Mutations in a nanobody against a Ferrovum transcriptional regulator

Target, a transcriptional regulator from Ferrovum (possibly one domain of it): MKPILLAYLRTLSVSQKDELAHACNTSIGYIRKACSKGQLLSPERCVLIEQISQGVVTRKDLRPDDWHLIWPEKKQDWSMPLTQGSTN

Starting nanobody, numbered sequentially along the chain: QVQLVESGGGLVQAGGSLRLSCAASGSTSSLSMWGWYRQAPGKQRDFLAVIFSNGDSLYADSVKGRFTISRDNAKNTAYLQMNSLKVEDTAVYYCAALPSGSTTRWYWGQGTQVTVSS

The two are predicted to dock like this:
């Protein structure tokens, strides 16, 4: 777990937290438990949280030790926090 | 519906400063978050900074210490103060805002070009 996920969640209302959890196919209780127990969220949920938060919380933030094993294509972007090139 | 308009972009020499503004219109007065992002040609849109409703802010490592996000709720406006600009900061800068009560309904501005010359 990452302090940035907790900081992000802390700013959300109850309804915003529920919407986030629903979009990630889980519950806010599960996400909070994972944060407090230091459990990793699944790779799919990491991607969804990154997308929903518009990059405030990234998949690297959520899985700092193994993100490069799960998403090896992103290693080329790591040294300069630039992601793969795309237009809107 | 919320419309966001960025302003303050332009051409600046390396080492210089710019202040970007993002004004919201047609909106409720209730925006929970503001964010700033940028996109260089051929690259993905990158997160730079966010300011939350409680006044806390977070920054990408690439801009910490150089960029400062702020908000003026009375004016429905967010700002990005950019100091010590580098050529690699050249990009289109976008503001984004999230209404209170939503986690997924981000609104985006049209973007403003910032070009840093050496």
């Amino acid at each position: 777990m990452k302090p940035i996920l907790l900081a992000y969640l802390r700013t959300l209302s109850v309804s915003q937290k529920d919407e986030l959890a629903h979009a990630c196919n889980t519950s806010i209780g599960y996400i909070r438990k994972a944060c407090s127990k230091g459990q990793l969220l699944s790779p799919e949920r990491c991607v969804l949280i990154e997308q929903i938060s518009q990059g405030v919380v990234t998949r690297k933030d959520l899985r700092p030790d193994d993100w490069h094993l799960i998403w090896p294509e992103k290693k080329q972007d790591w040294s300069m926090p630039l992601t793969q090139g795309s237009t809107n | 519906q919320v419309q966001l308009v960025e302003s303050g972009g332009g051409l600046v020499q390396a080492g210089g400063s710019l202040r970007l503004s993002c004004a919201a219109s047609g909106s409720t007065s209730s925006l929970s978050m503001w964010g700033w992002y940028r996109q260089a040609p051929g690259k993905q849109r990158d997160f730079l900074a966010v300011i939350f409703s409680n006044g806390d802010s977070l920054y990408a490592d690439s801009v910490k210490g150089r960029f400062t996000i702020s908000r003026d709720n009375a004016k429905n406006t967010a700002y990005l103060q950019m100091n010590s600009l580098k050529v690699e900061d050249t990009a289109v800068y976008y503001c984004a805002a999230l209404p209170s009560g939503s986690t997924t309904r981000w609104y985006w501005g049209q973007g403003t070009q910032v070009t840093v010359s050496s």

All structures and effects on binding described here were computed by prediction, and none was measured in a laboratory.

1. The first variant changed the nanobody's S to R at position 32 in CDR1, and P to R at position 99 and S to Y at position 100 in CDR3. It was predicted to bind far worse than the starting design, which remained the parent. Each original residue had only grazed target Q16, yet the variant could not be placed reliably. The bulkier side chains may have crowded the interface or reshaped the loops.

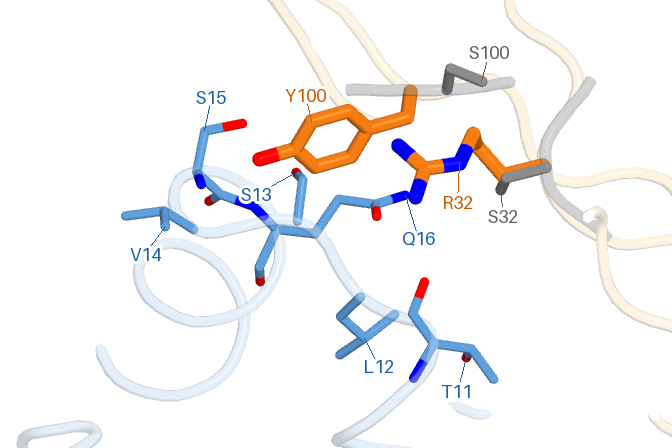
S100Y and S32R laid onto the parent's pose near target T11 through Q16, with old side chains gray, new ones orange and target residues blue. Each close-up shows one of several predicted models, with close polar atoms joined by dashes; only those that persist from model to model count as bonds in the text.

2. Mutating N to Y at position 54 in CDR2 was predicted to boost binding greatly. The asparagine had made no stable contact, whereas the tyrosine packed against target A7, R10 and T11 and hydrogen-bonded to the A7 backbone. Its ring probably covered helix surface beyond the shorter residue's reach. The pose shifted, adding contacts from nanobody S32, M33 and F52 to that helix at the expense of some CDR3 contacts with target Q16 and E19. This variant became the parent.

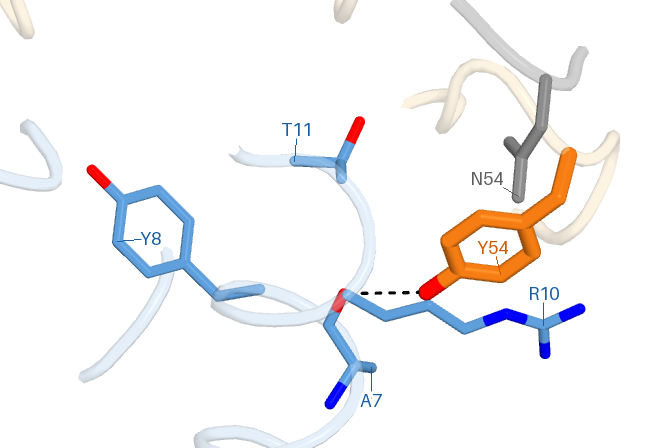
N54Y beside target A7, Y8, R10 and T11.

3. Together, M to N at position 33 in CDR1, Y to I at position 54 and P to T at position 99 were predicted to be severely damaging, and were discarded. No dependable pose emerged. In the parent, M33 had packed against target Y8 and T11, Y54 had lain along the same helix, and the P99 backbone had bonded to target Q16. Any of these changes could have been responsible.

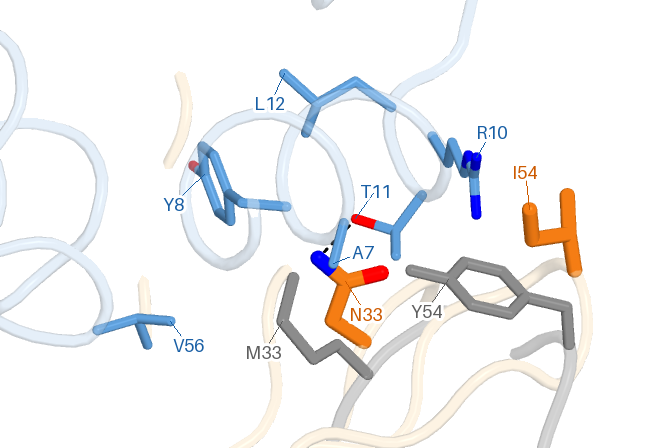
Y54I and M33N near target A7, Y8, R10 and T11.

4. With F to Y at position 52 and Y to F at position 54, both in CDR2, the nanobody was predicted to bind better. Y52 kept the packing on target A7 and T11 but lost Y8 and V56. F54 still packed against target A7, R10 and T11, without the hydrogen bond. These losses did not explain the gain, although they suggested that the ring at position 54 could serve without its hydroxyl. Both mutations were carried forward.

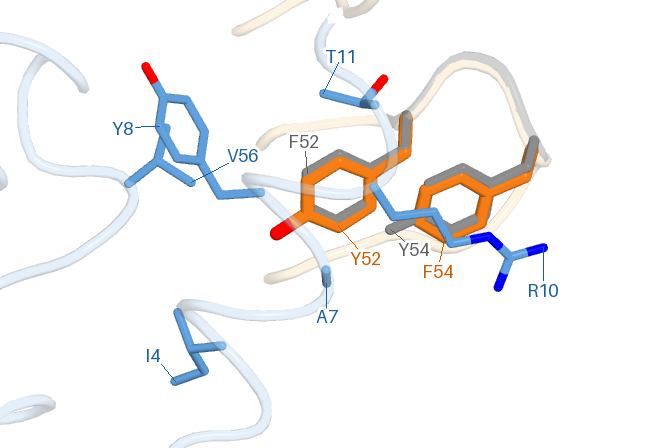
F52Y and Y54F near target A7, Y8, R10, T11 and V56.

5. Changing S to D at position 53 in CDR2, F to Y at position 54 and S to K at position 100 was predicted to strengthen binding. D53 preserved the serine's hydrogen bond to target T11, and Y54 restored the bond to the target A7 backbone. Where S100 had only brushed target Q16, the longer lysine bonded to the target T11 backbone and packed against S13. Nanobody S32 also gained packing on T11. The added contacts plausibly helped, though no single mutation could be credited. This variant became the parent.

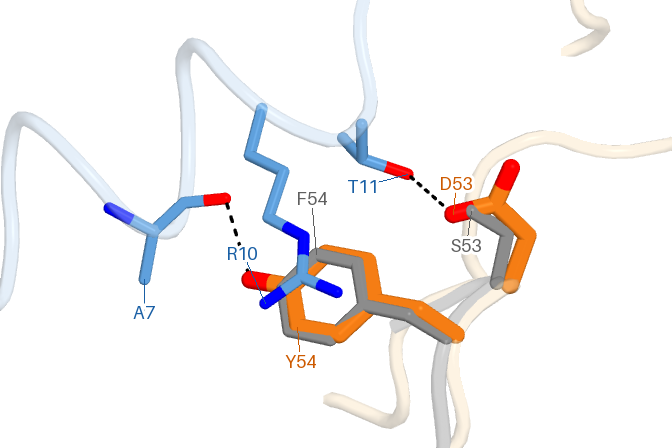
F54Y and S53D beside target A7, R10 and T11.

6. Mutation of T to V at position 103 in CDR3 was predicted to weaken binding sharply. Valine, which has a methyl in place of threonine's hydroxyl, packed against target L12, E19, L20 and I52, and the residue's backbone bond moved from target Q16 to E19. However, the pose shifted, separating nanobody S32 from target T11 and M33 from target Y8. Losing these CDR1 contacts may have outweighed the new hydrophobic packing. The parent was kept.

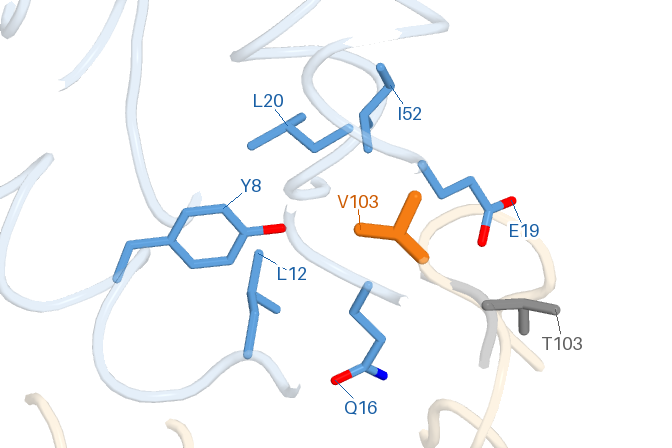
T103V among target L12, Q16, E19, L20 and I52.

7. Predicted binding was essentially unchanged when T to V at position 103 was combined with S to N at position 32 and L to Q at position 98 in CDR3. V103 made the same contacts as before, but N32 held on to target T11 and added a hydrogen bond to Q16. Q98, like the leucine, hardly reached the target. Nanobody S102 gained bonds to target Q16 and E19, while K100 and G101 lost target S13 and Y54 lost its packing on A7. Retaining the CDR1 hold on T11 may have made the valine tolerable. The parent was not replaced.

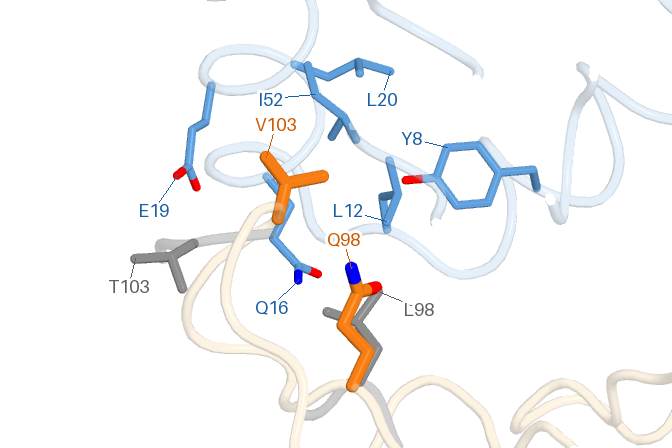
T103V and L98Q near target Y8, L12, Q16, E19, L20 and I52.

8. The pairing of Y to D at position 54 with G to S at position 101 in CDR3 was predicted to diminish binding greatly and was dropped. The binding mode became uncertain. A short, charged aspartate probably could not replace the ring on target A7, R10 and T11. Serine may also have restricted the turn in which the G101 backbone had bonded to target S13.

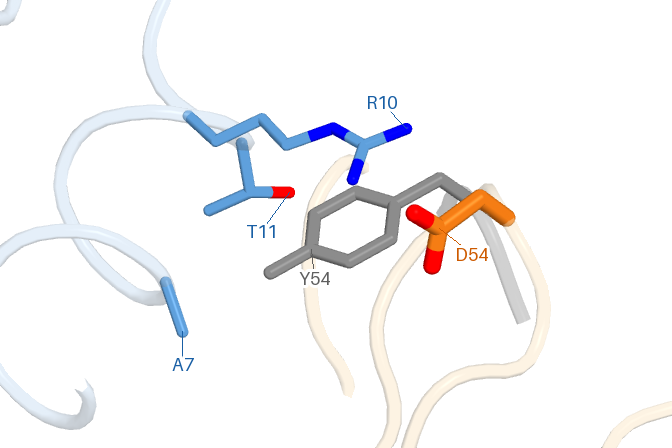
Y54D laid onto the parent's pose beside target A7, R10 and T11.

9. A single mutation, L to I at position 58 in CDR2, was predicted to be highly damaging and was not kept. Leucine had packed against target I4, and its isomer gave no reliable pose. Because isoleucine branches closer to the backbone, shape may have mattered here beyond hydrophobicity alone.

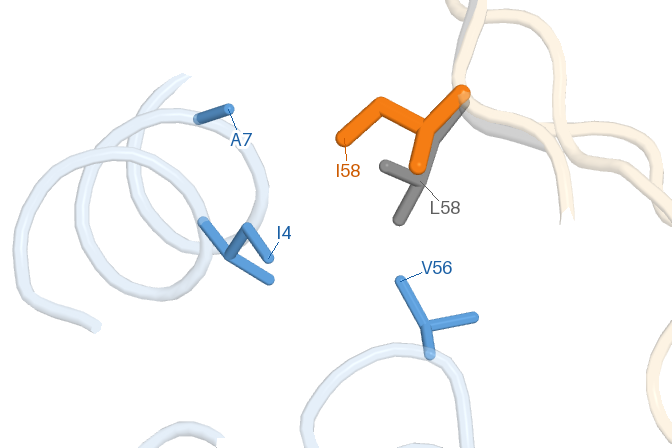
L58I laid onto the parent's pose near target I4, A7 and V56.

10. The variant with Y to A at position 54 and L to F at position 58 was predicted to bind much worse than the parent, which was retained. Its placement was unresolved. Alanine removed the ring that had covered target A7, R10 and T11, and phenylalanine may have been too bulky beside target I4. The two effects could not be separated.

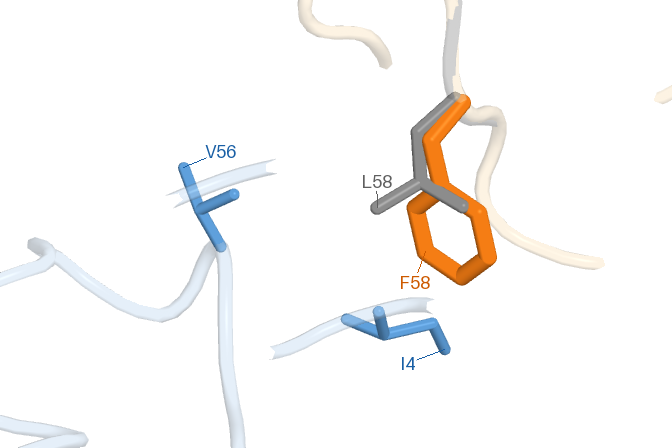
L58F laid onto the parent's pose near target I4 and V56.

11. Reverting Y to F at position 52 was predicted to be tolerated, leaving binding about the same. Phenylalanine kept the packing on target A7 and T11 and regained Y8 and V56, without evident benefit. Either aromatic residue appeared to suit this site, and the parent kept Y52.

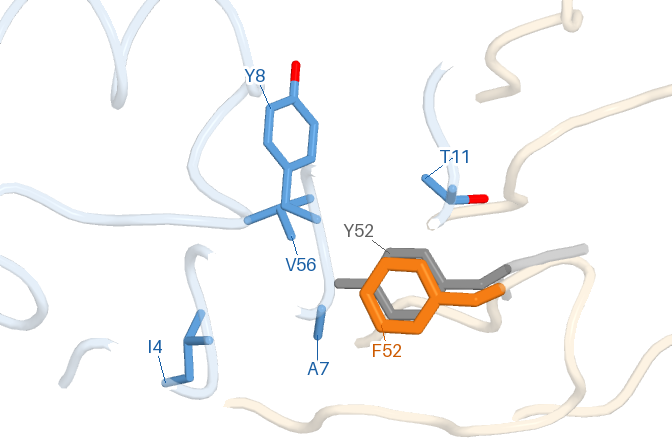
Y52F near target I4, A7, Y8, T11 and V56.

12. In CDR3, L to I at position 98, P to S at position 99 and G to D at position 101 were together predicted to weaken binding severely, and none was adopted. No convincing complex formed. L98 had been marginal to the interface, but the P99 and G101 backbones had bonded to target Q16 and S13, respectively. Replacing both a rigid proline and a flexible glycine may have altered the loop's shape.

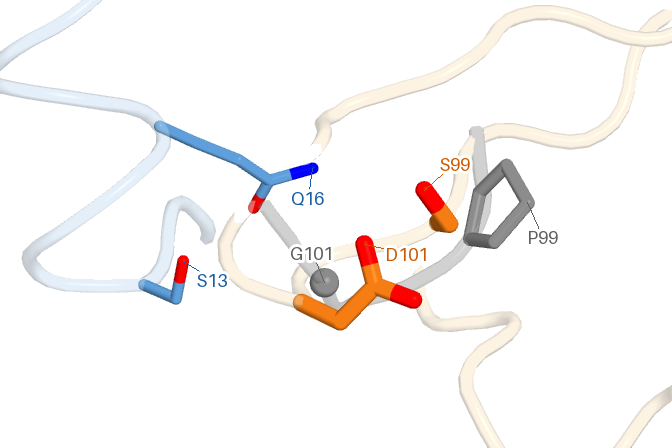
G101D and P99S laid onto the parent's pose near target S13 and Q16.

13. Combining L to I at position 58 with P to T at position 99 was predicted to diminish binding markedly, so the parent stood. The mutations affected the packing on target I4 and the residue bonded to target Q16, and the pose was unreliable. The isoleucine alone had produced a similar result, leaving the threonine's contribution unclear.

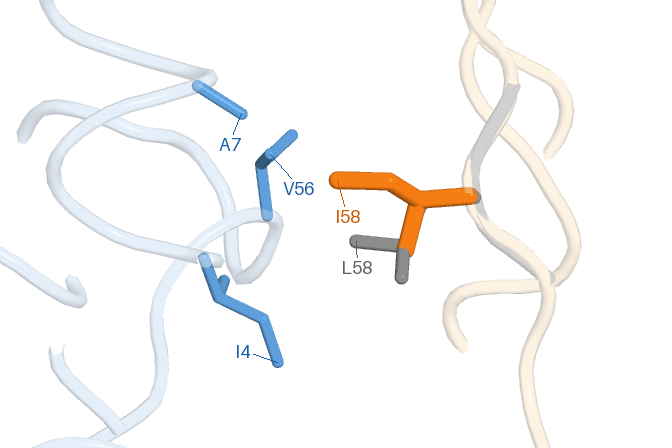
L58I laid onto the parent's pose beside target I4, A7 and V56.

14. On its own, P to T at position 99 was predicted to be very damaging and was set aside. The nanobody could not be positioned with confidence. Proline had bonded to target Q16 through its backbone, which threonine could in principle also do. Its ring therefore probably mattered by holding CDR3 in shape.

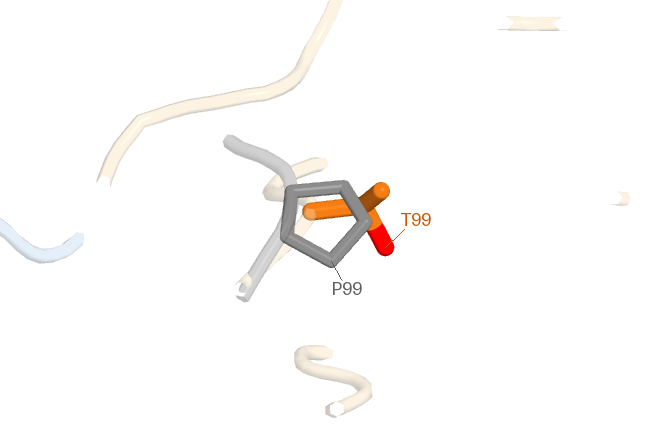
P99T laid onto the parent's pose, with no target residue close enough to be drawn.

15. A variant carrying Y to G at position 54, P to T at position 99 and G to Y at position 101 was predicted to bind far worse and was rejected. It had no well-defined pose. It lacked the ring on target A7, R10 and T11 and put a bulky residue where glycine had bonded to target S13, although the loss of proline alone could have accounted for the result.

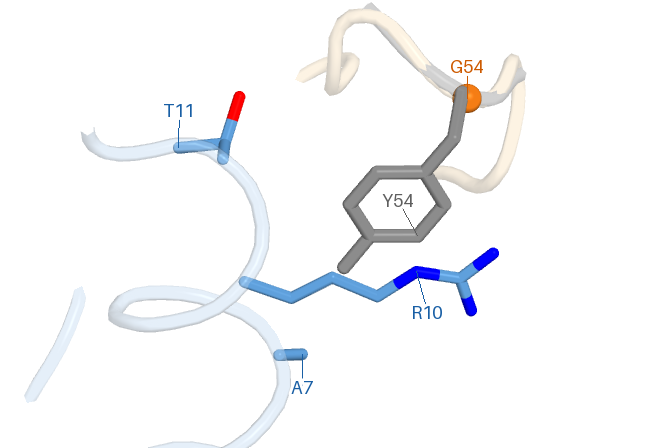
Y54G laid onto the parent's pose beside target A7, R10 and T11.

16. Mutating P to T at position 99 together with T to V at position 103 was predicted to weaken binding greatly, and the parent was kept. Both original residues had made backbone bonds to target Q16. The pose was indeterminate, so the valine apparently did not compensate for the missing proline.

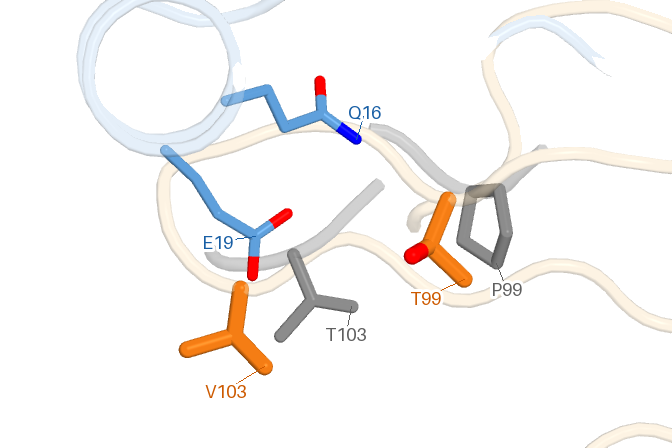
T103V and P99T laid onto the parent's pose near target Q16 and E19.

The best design was variant 5, which had a confidently modelled interface and was predicted to bind far better than the starting nanobody. Its net mutations were F to Y at position 52, S to D at position 53, N to Y at position 54 and S to K at position 100.

Final nanobody: QVQLVESGGGLVQAGGSLRLSCAASGSTSSLSMWGWYRQAPGKQRDFLAVIYDYGDSLYADSVKGRFTISRDNAKNTAYLQMNSLKVEDTAVYYCAALPKGSTTRWYWGQGTQVTVSS

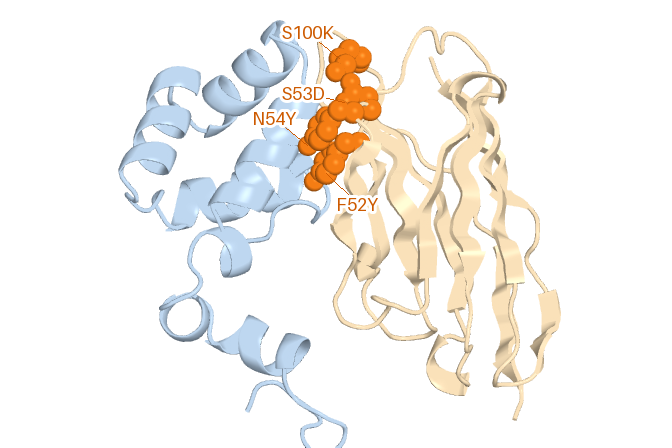
The whole final complex, with the target pale blue, the nanobody pale orange and side chains that differ from the start as orange spheres.

Against this target, the predictions favored covering the helix bearing A7, R10 and T11 with aromatic CDR2 residues. A ring at nanobody position 54 gave the clearest gain, and either F or Y served at position 52. Nanobody L58 met target I4, M33 met target Y8, and S32, D53 and K100 hydrogen-bonded to target T11, although the last two were introduced only together. In CDR3, the predictions favored P99, with G101 and T103 supplying further backbone bonds to target S13 and Q16.

The rest of the modelled interface was never mutated. Nanobody T104 bonded to target E19, while the largely aromatic set of Y37, F47, V50, W106 and W108 covered the target stretch from I52 to V56.

The predictions argued against replacing P99, using isoleucine at position 58, or introducing valine at position 103 on its own. Non-aromatic residues at position 54 and substitutions of G101 also fared poorly, but only in variants that carried other mutations.